Changing a minibinder against a MazG-like protein

A glutamate stood midway along the helical binding site, a negative charge beside a greasy strip of leucine, methionine and valine. It belonged to the target, an NTP pyrophosphohydrolase MazG-like domain-containing protein from Marinobacter sp. All structures here were modeled, so read every effect on binding as a prediction rather than a measurement.

Target sequence: MSWRWNVKSYDERDEIGYLDDNSGYHWHGGKWNYRRVELWAKERGLLGESAVEYYRDTKAQTLKLMEEVGELAHAVAYRDEQGLKDSIGDCAVVLIILAAQNGMKFEDCLNYAWDEIKNRQGKLEDGLFKKD

Starting binder: MTDDEIVERIEESARAASERAHRIIRDGDASEERVDRALSLGIRANIVYVIAVLTIGGPYMEAYLREARELRERVRRA

A model of the two together, with the target as the first chain:
């Protein structure tokens, strides 16, 4: 059974109203915060509590990511614009949950990656970004 | 069989492999070896689907179908 079957009962606007830890500034300016997904996953028991659970959760979430990449590939190949939007979001949700399962904030993972690329020089060649 | 039908068959096989793999991974009594085997087979099935879809119309569509069906059967027996 996919984790999508566990998504119930919250209006997106109501979810925005319930984020109380760091959420005050999440509401201002309409900024989206990855914390929503972490809290959602915690409420549904997707964030394990033991080393065995973390290990199995990480493996299952990685398999889940591969499933979403398949849906993404299908959307690309069939030029399914709505499917592409859905798949990009689903991949991000899976990654956010995976990070949380391993004690990381998704934002920190993004900052780590950004620090690697922000000064990287290169150019597009034949439709691909080519690093110097 | 058309390439679209082949893709549909491969998707079905990958989904079945994934469902079975998830049951094994979540089984608290399953050994780590069995979990790793199920994980490998599930991931491989989905990679075959990705490749088949993104290279639709290429020369290997039937080969991808055979591989997807084999992976589904192997995870079923895992």
């Amino acid at each position: 059974m996919s984790w999508r079957w566990n998504v119930k009962s919250y209006d997106e606007r109501d979810e925005i109203g319930y984020l109380d830890d760091n959420s005050g500034y999440h509401w201002h300016g309409g900024k989206w915060n990855y914390r929503r997904v972490e809290l959602w996953a915690k409420e549904r028991g997707l964030l394990g509590e033991s080393a065995v659970e973390y290990y199995r959760d990480t493996k299952a979430q990685t398999l889940k990511l591969m499933e979403e990449v398949g849906e993404l590939a299908h959307a690309v190949a069939y030029r399914d614009e709505q499917g592409l939007k859905d798949s990009i979001g689903d991949c991000a949700v899976v990654l956010i949950i995976l990070a949380a399962q391993n004690g990381m904030k998704f934002e920190d993972c993004l900052n780590y990656a950004w620090d690697e690329i922000k000064n990287r020089q290169g150019k597009l060649e034949d439709g691909l970004f080519k690093k110097d | 069989m058309t390439d679209d039908e082949i893709v549909e068959r491969i998707e079905e096989s990958a989904r079945a492999a994934s469902e079975r793999a998830h049951r094994i991974i979540r089984d608290g009594d399953a050994s780590e070896e069995r979990v790793d085997r199920a994980l490998s087979l599930g991931i491989r099935a989905n990679i075959v689907y990705v490749i088949a879809v993104l290279t639709i119309g290429g020369p290997y569509m039937e080969a991808y179908l055979r591989e997807a069906r084999e992976l589904r059967e192997r995870v079923r027996r895992a």

That glutamate, target E67, formed hydrogen bonds with S18 and H22 on the binder's first helix. The binder's second helix ran along the site, from a salt bridge with target K59, over the greasy strip, to target H74. Each mutant below was made from the working design, meaning the best binder so far, and compared with it. All changes were in the binder.

The first mutant carried H22Y, replacing the histidine that bonded to target E67 and rested against target A60 and L63. This was expected to hurt badly. No reliable binding arrangement emerged, so there were no new contacts to explain why, and the starting binder remained the working design.

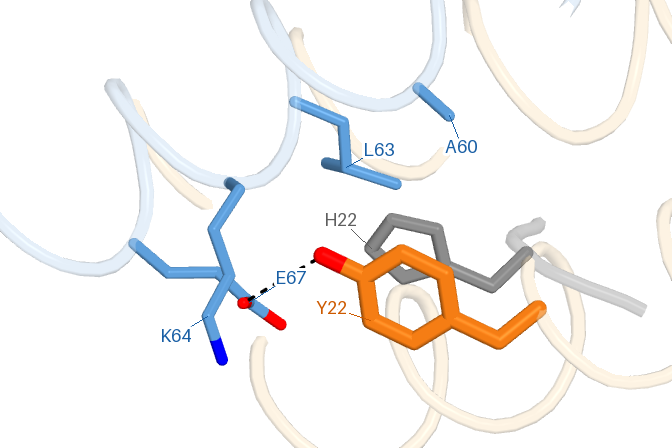
H22Y near target A60, L63, K64 and E67, with the old side chain gray, the new one orange and target residues blue. Here and below, any dashes link polar atoms that lie close in one sampled model; only those that persist from model to model count as bonds in the text.

Next, I25Y was paired with V50R. On the first helix, I25 lay against target R56 and A60, with a backbone hydrogen bond to R56; on the second, V50 touched target V69 and A73. The pair was expected to hurt severely, and the binder could not be placed with confidence. Either larger side chain may have crowded the interface.

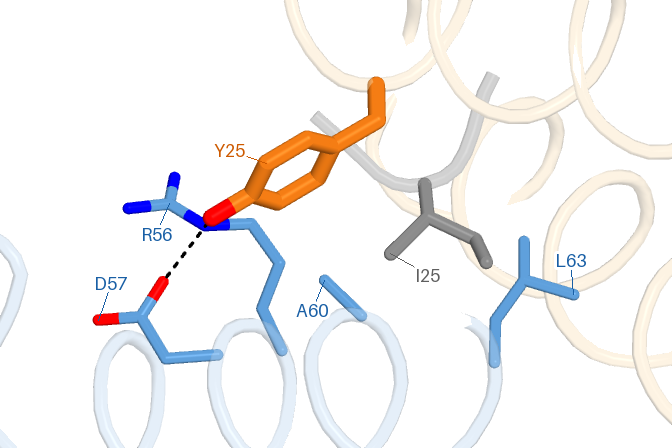
I25Y beside target R56, D57, A60 and L63.

L39Q changed a second-helix leucine that leaned on target K59. It was expected to help and entered the working design. The glutamine kept that contact and added a hydrogen bond to the lysine's backbone, while binder E32 came against target Y55. The position probably suited a side chain that combined reach with a polar tip.

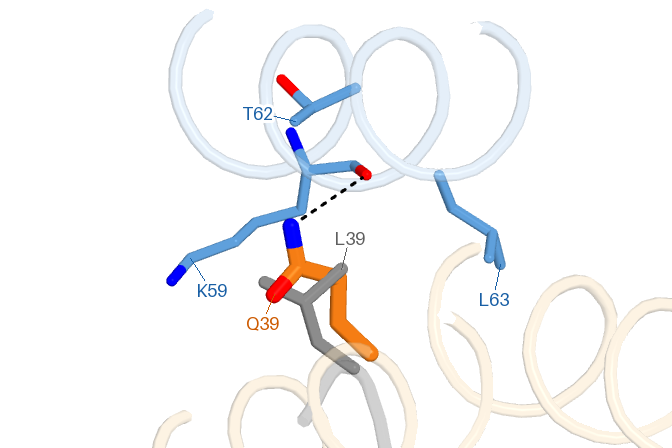
L39Q beside target K59, T62 and L63.

D27K, I43E and I56Y came together. Loop residue D27 had a backbone hydrogen bond to target R56, second-helix I43 covered target L63 and M66, and the binder's I56, in the following loop, met target Y78. The combination was expected to hurt greatly and gave no dependable complex. Burying a glutamate against the greasy strip was one plausible cause.

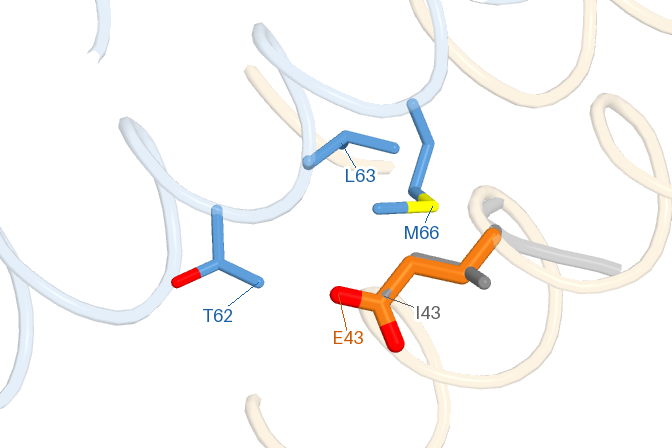
I43E with target T62, L63 and M66.

In the second helix, G42S replaced a glycine that grazed target L63, and I47V shortened an isoleucine resting on target M66. Together they were expected to hurt a great deal, leaving the binder's position uncertain. A hydroxyl facing leucine, or reduced reach toward methionine, may have spoiled the hydrophobic fit.

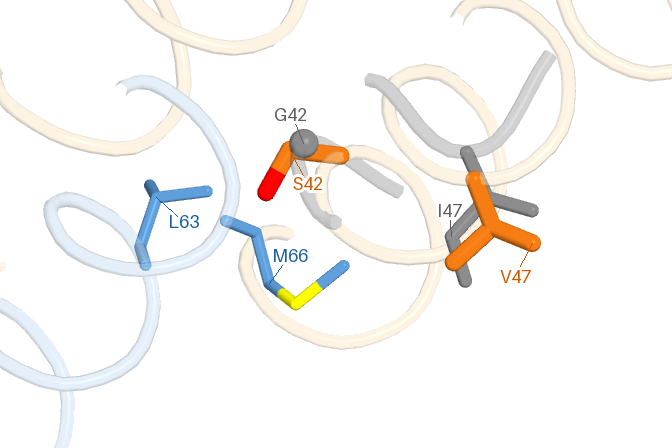
G42S and I47V opposite target L63 and M66.

Another mutant combined H22A, Y49L and I56N. Binder H22 bonded to target E67, second-helix Y49 lay over target G70 and H74, and binder I56 touched target Y78. These changes were expected to hurt heavily. No convincing complex formed, perhaps because contacts were stripped from several parts of the interface at once.

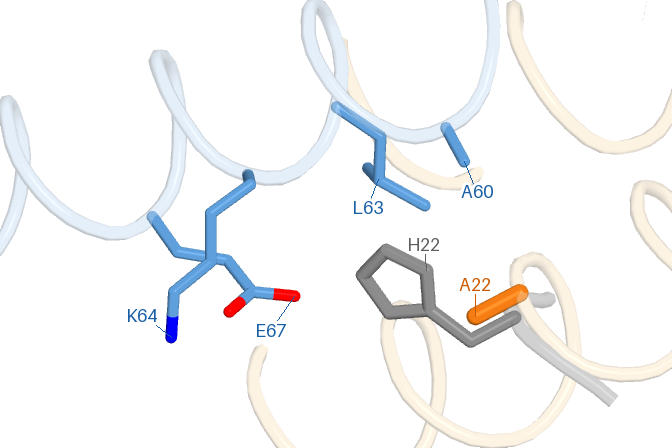
H22A near target A60, L63, K64 and E67.

G42A and L54P altered two light contacts, that of the glycine with target L63 and that of a loop leucine with target A73. The pair was expected to help, and both were carried forward. A42 settled against target L63, P54 made no lasting contact, and binder E32 gained a salt bridge to target R56. The added methyl group plausibly filled a small hydrophobic gap, although proline could also have contributed by stiffening the loop.

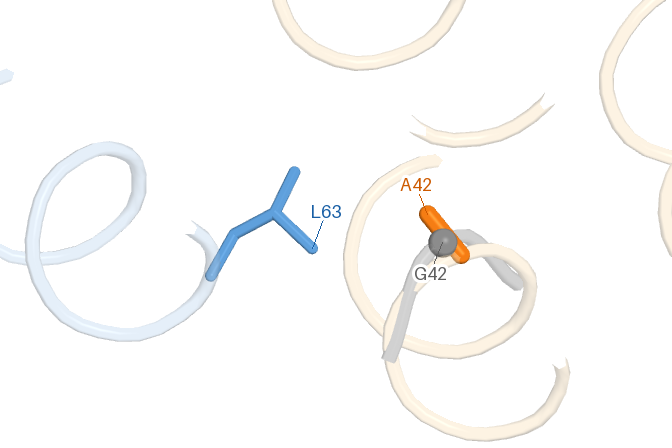
G42A facing target L63.

I24L changed a first-helix residue that only brushed target R56, while Q39R replaced the glutamine bonded to the backbone of target K59. This mutant was expected to hurt binding sharply and had no trustworthy placement. Repulsion between the new arginine and that lysine was a reasonable suspect, though I24L was not ruled out.

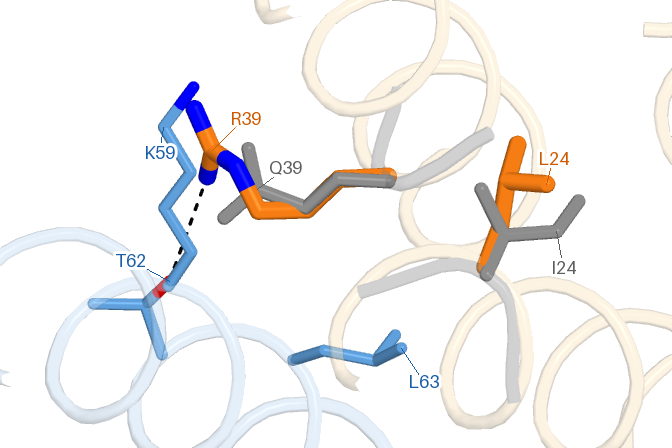
Q39R and I24L, shown with target K59, T62 and L63.

S18A, H22A and I25L all fell on the first helix, where S18 and H22 bonded to target E67 and I25 sat against target R56 and A60. The set was expected to hurt badly, and the modeled binding was unreliable. Alanine side chains cannot form hydrogen bonds, so the glutamate may have been left without partners.

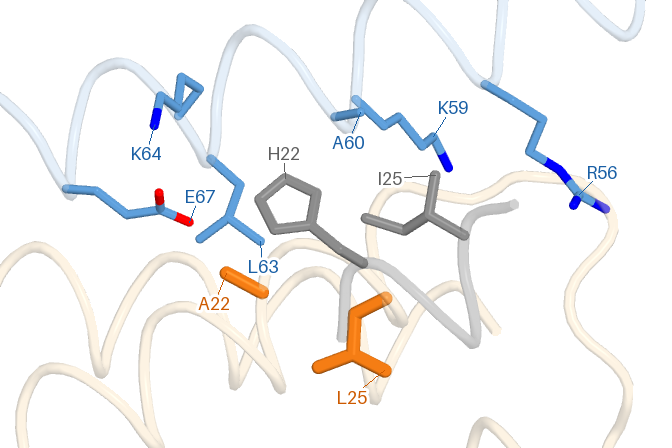
H22A and I25L laid onto the earlier design's pose, near target R56, A60, L63 and E67.

E11Q neutralized a first-helix glutamate lying close to another negative charge, target E71. The change was expected to hurt, even though Q11 formed a hydrogen bond to E71 and binder I25 gained contact with target K59. The contacts did not explain this result.

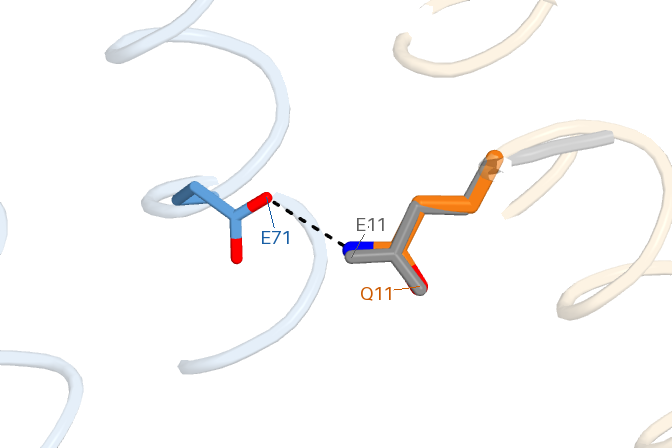
E11Q beside target E71.

H22Y then returned alongside R26Y and V75L. H22 still met target A60, L63 and E67, whereas neither first-helix R26 nor third-helix V75 touched the target consistently. The trio was expected to help and joined the working design. Y22 kept the histidine's partners, including the hydrogen bond to target E67, and added one to the backbone of target K64. Y26 lay against target R56 and A60 and bonded to target D57. Since H22Y alone had fared poorly in the starting binder, its value apparently depended on its companions or on the changes adopted in between.

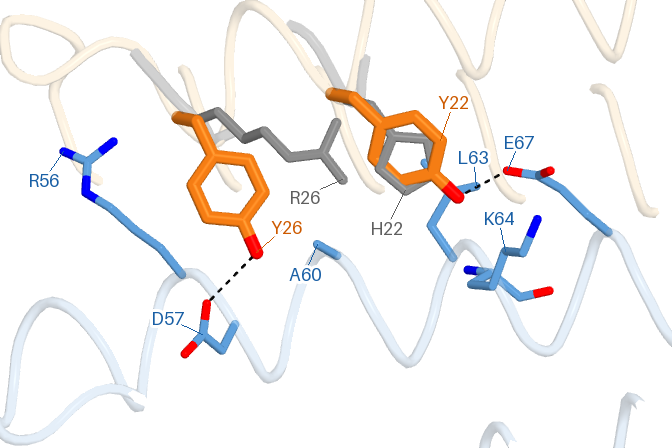
H22Y and R26Y with target R56, D57, A60, L63, K64 and E67.

Y26R removed the tyrosine contacting target R56, D57 and A60. With it came second-helix changes V35I, at a valine touching target Y55 and K59, and V50A, at one touching target V69. They were expected to hurt greatly. I35 added contact with target R56, but R26 and A50 only skimmed the surface, suggesting that lost packing outweighed any gain.

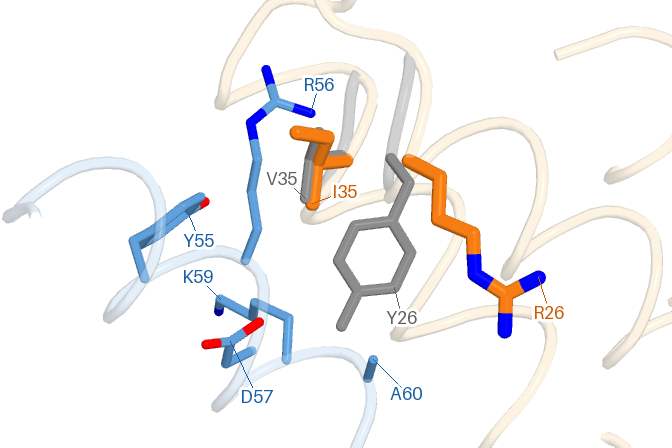
V35I and Y26R among target Y55, R56, D57, K59 and A60.

V7T, E32Q and Q39N followed. First-helix V7 lightly touched target H74 and Y78, second-helix E32 had a backbone hydrogen bond to target Y55, and Q39 bonded to the backbone of target K59. This group was expected to hurt severely. T7 stayed marginal and Q32 kept its contacts, but N39 lost the hydrogen bond. Asparagine may have been too short to fill the position, though its effect was not isolated.

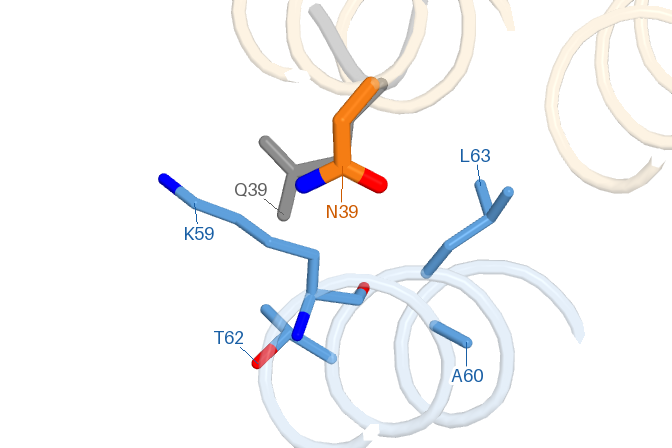
Q39N near target K59, A60, T62 and L63.

I25V and I43Q replaced isoleucines, the first nestled against target R56, K59 and A60 and the second against target L63 and M66. The substitutions were expected to hurt. Of those target residues, V25 retained only R56 and Q43 only M66, while binder Q39 lost its hydrogen bond. Thinner hydrophobic coverage was the likely cost.

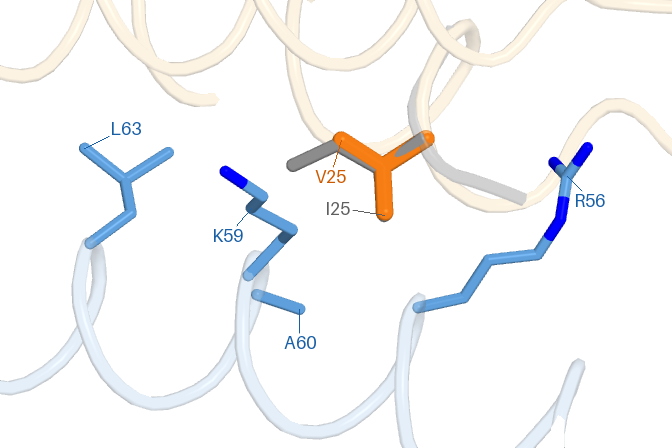
I25V with target R56, K59, A60 and L63.

V7S changed the valine at the fringe of target H74 and Y78, and D36N changed a second-helix aspartate that bonded to target Y55 and formed the salt bridge with target K59. They were expected to hurt a great deal, with no credible complex remaining. Asparagine has a similar shape but no charge, which pointed tentatively to the salt bridge.

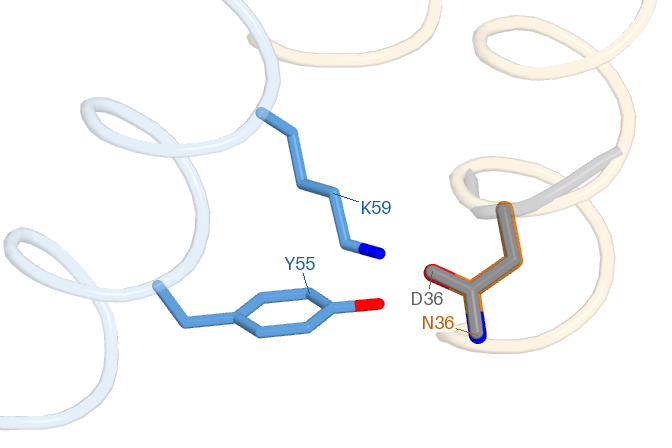
D36N laid onto the earlier design's pose, beside target Y55 and K59.

V35I, D36G and A42V altered the second helix, where V35 and D36 both engaged target Y55 and K59, and A42 met target L63. This combination was expected to hurt heavily, and the binder found no secure position. Glycine removed a charge and may have loosened the helix, while valine may have been too bulky.

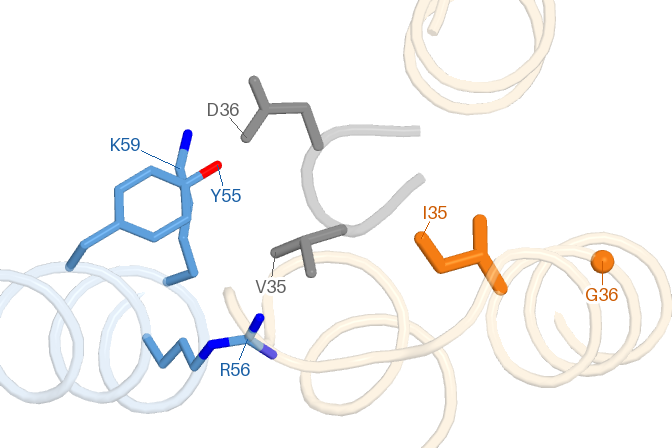
V35I and D36G laid onto the earlier design's pose, near target Y55, R56 and K59.

A42I and V50W enlarged the residues facing target L63 and V69, respectively. The added bulk was expected to hurt badly. No reliable complex was found, possibly because one or both side chains held the helices apart.

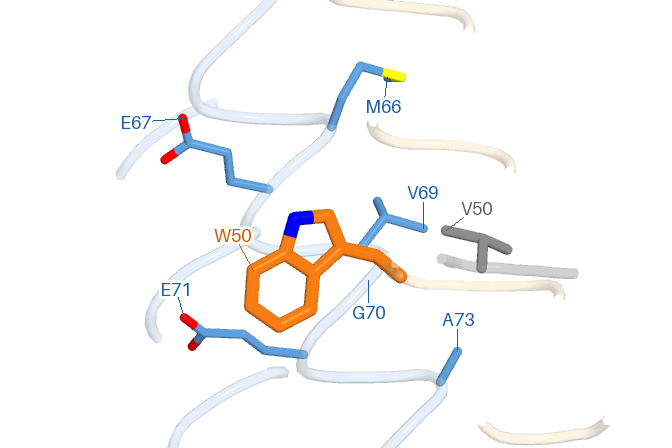
V50W among target M66, E67, V69, G70, E71 and A73.

Y22F removed the hydroxyl that bonded to target E67 and the backbone of target K64, while I24T changed a residue grazing target R56. The pair was expected to hurt greatly. F22 stayed packed in place but lost the hydrogen bonds, and T24 remained peripheral, making the missing hydroxyl the likelier cause.

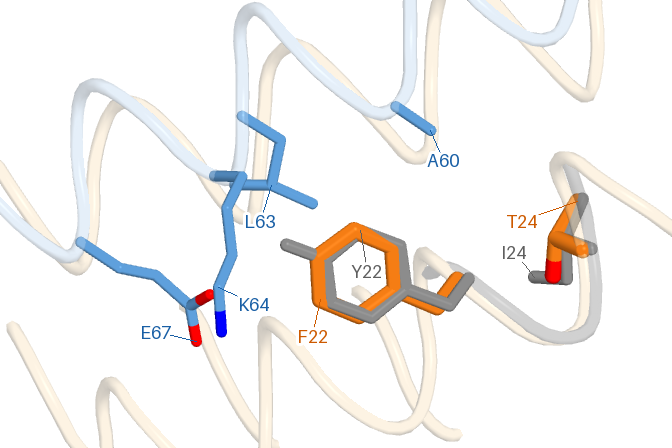
Y22F and I24T, shown with target A60, L63, K64 and E67.

Q39Y replaced the glutamine that lay along target K59 and bonded to its backbone. It was expected neither to help nor to hurt appreciably, so glutamine stayed. Y39 lost the hydrogen bond but touched both K59 and T62 of the target, and that broader packing may have compensated.

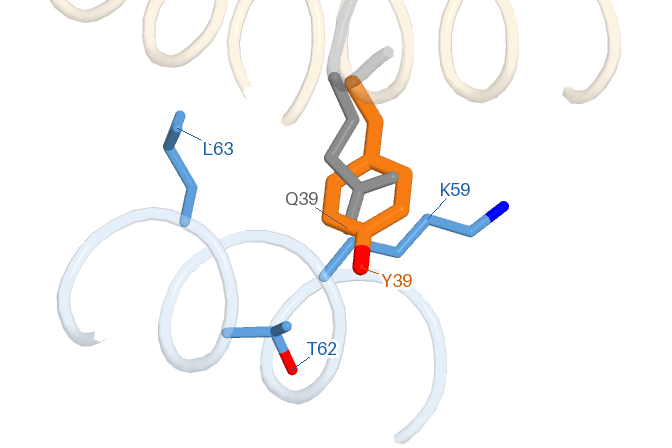
Q39Y beside target K59, T62 and L63.

The best design overall carried H22Y, R26Y, L39Q, G42A, L54P and V75L. Together these were expected to help greatly relative to the start, and the interface was modeled with confidence.

Final binder: MTDDEIVERIEESARAASERAYRIIYDGDASEERVDRAQSLAIRANIVYVIAVPTIGGPYMEAYLREARELRERLRRA

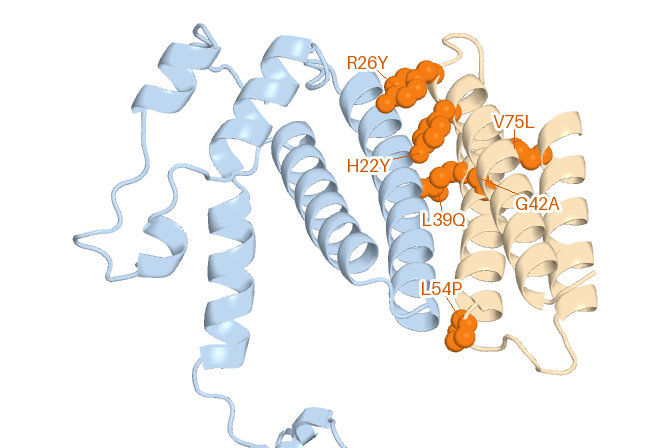
The whole final complex, with the target pale blue, the binder pale orange and side chains that differ from the start as orange spheres.

The predictions favored a binder that offered hydrogen bonds to target E67, through serine at position 18 and, in the final setting, tyrosine rather than phenylalanine at 22. Around target Y55 to A60, they favored isoleucine at binder position 25, tyrosine at 26, a negative charge at 36, and glutamine or tyrosine at 39. Along target L63, M66 and V69, they favored closely fitted hydrophobic residues: alanine at 42, isoleucines at 43 and 47, and valine at 50. They argued against neutralizing binder E11 and, less certainly because those changes came in groups, against bulk at 42 or 50, polar groups on the greasy strip, and a positive charge beside target K59.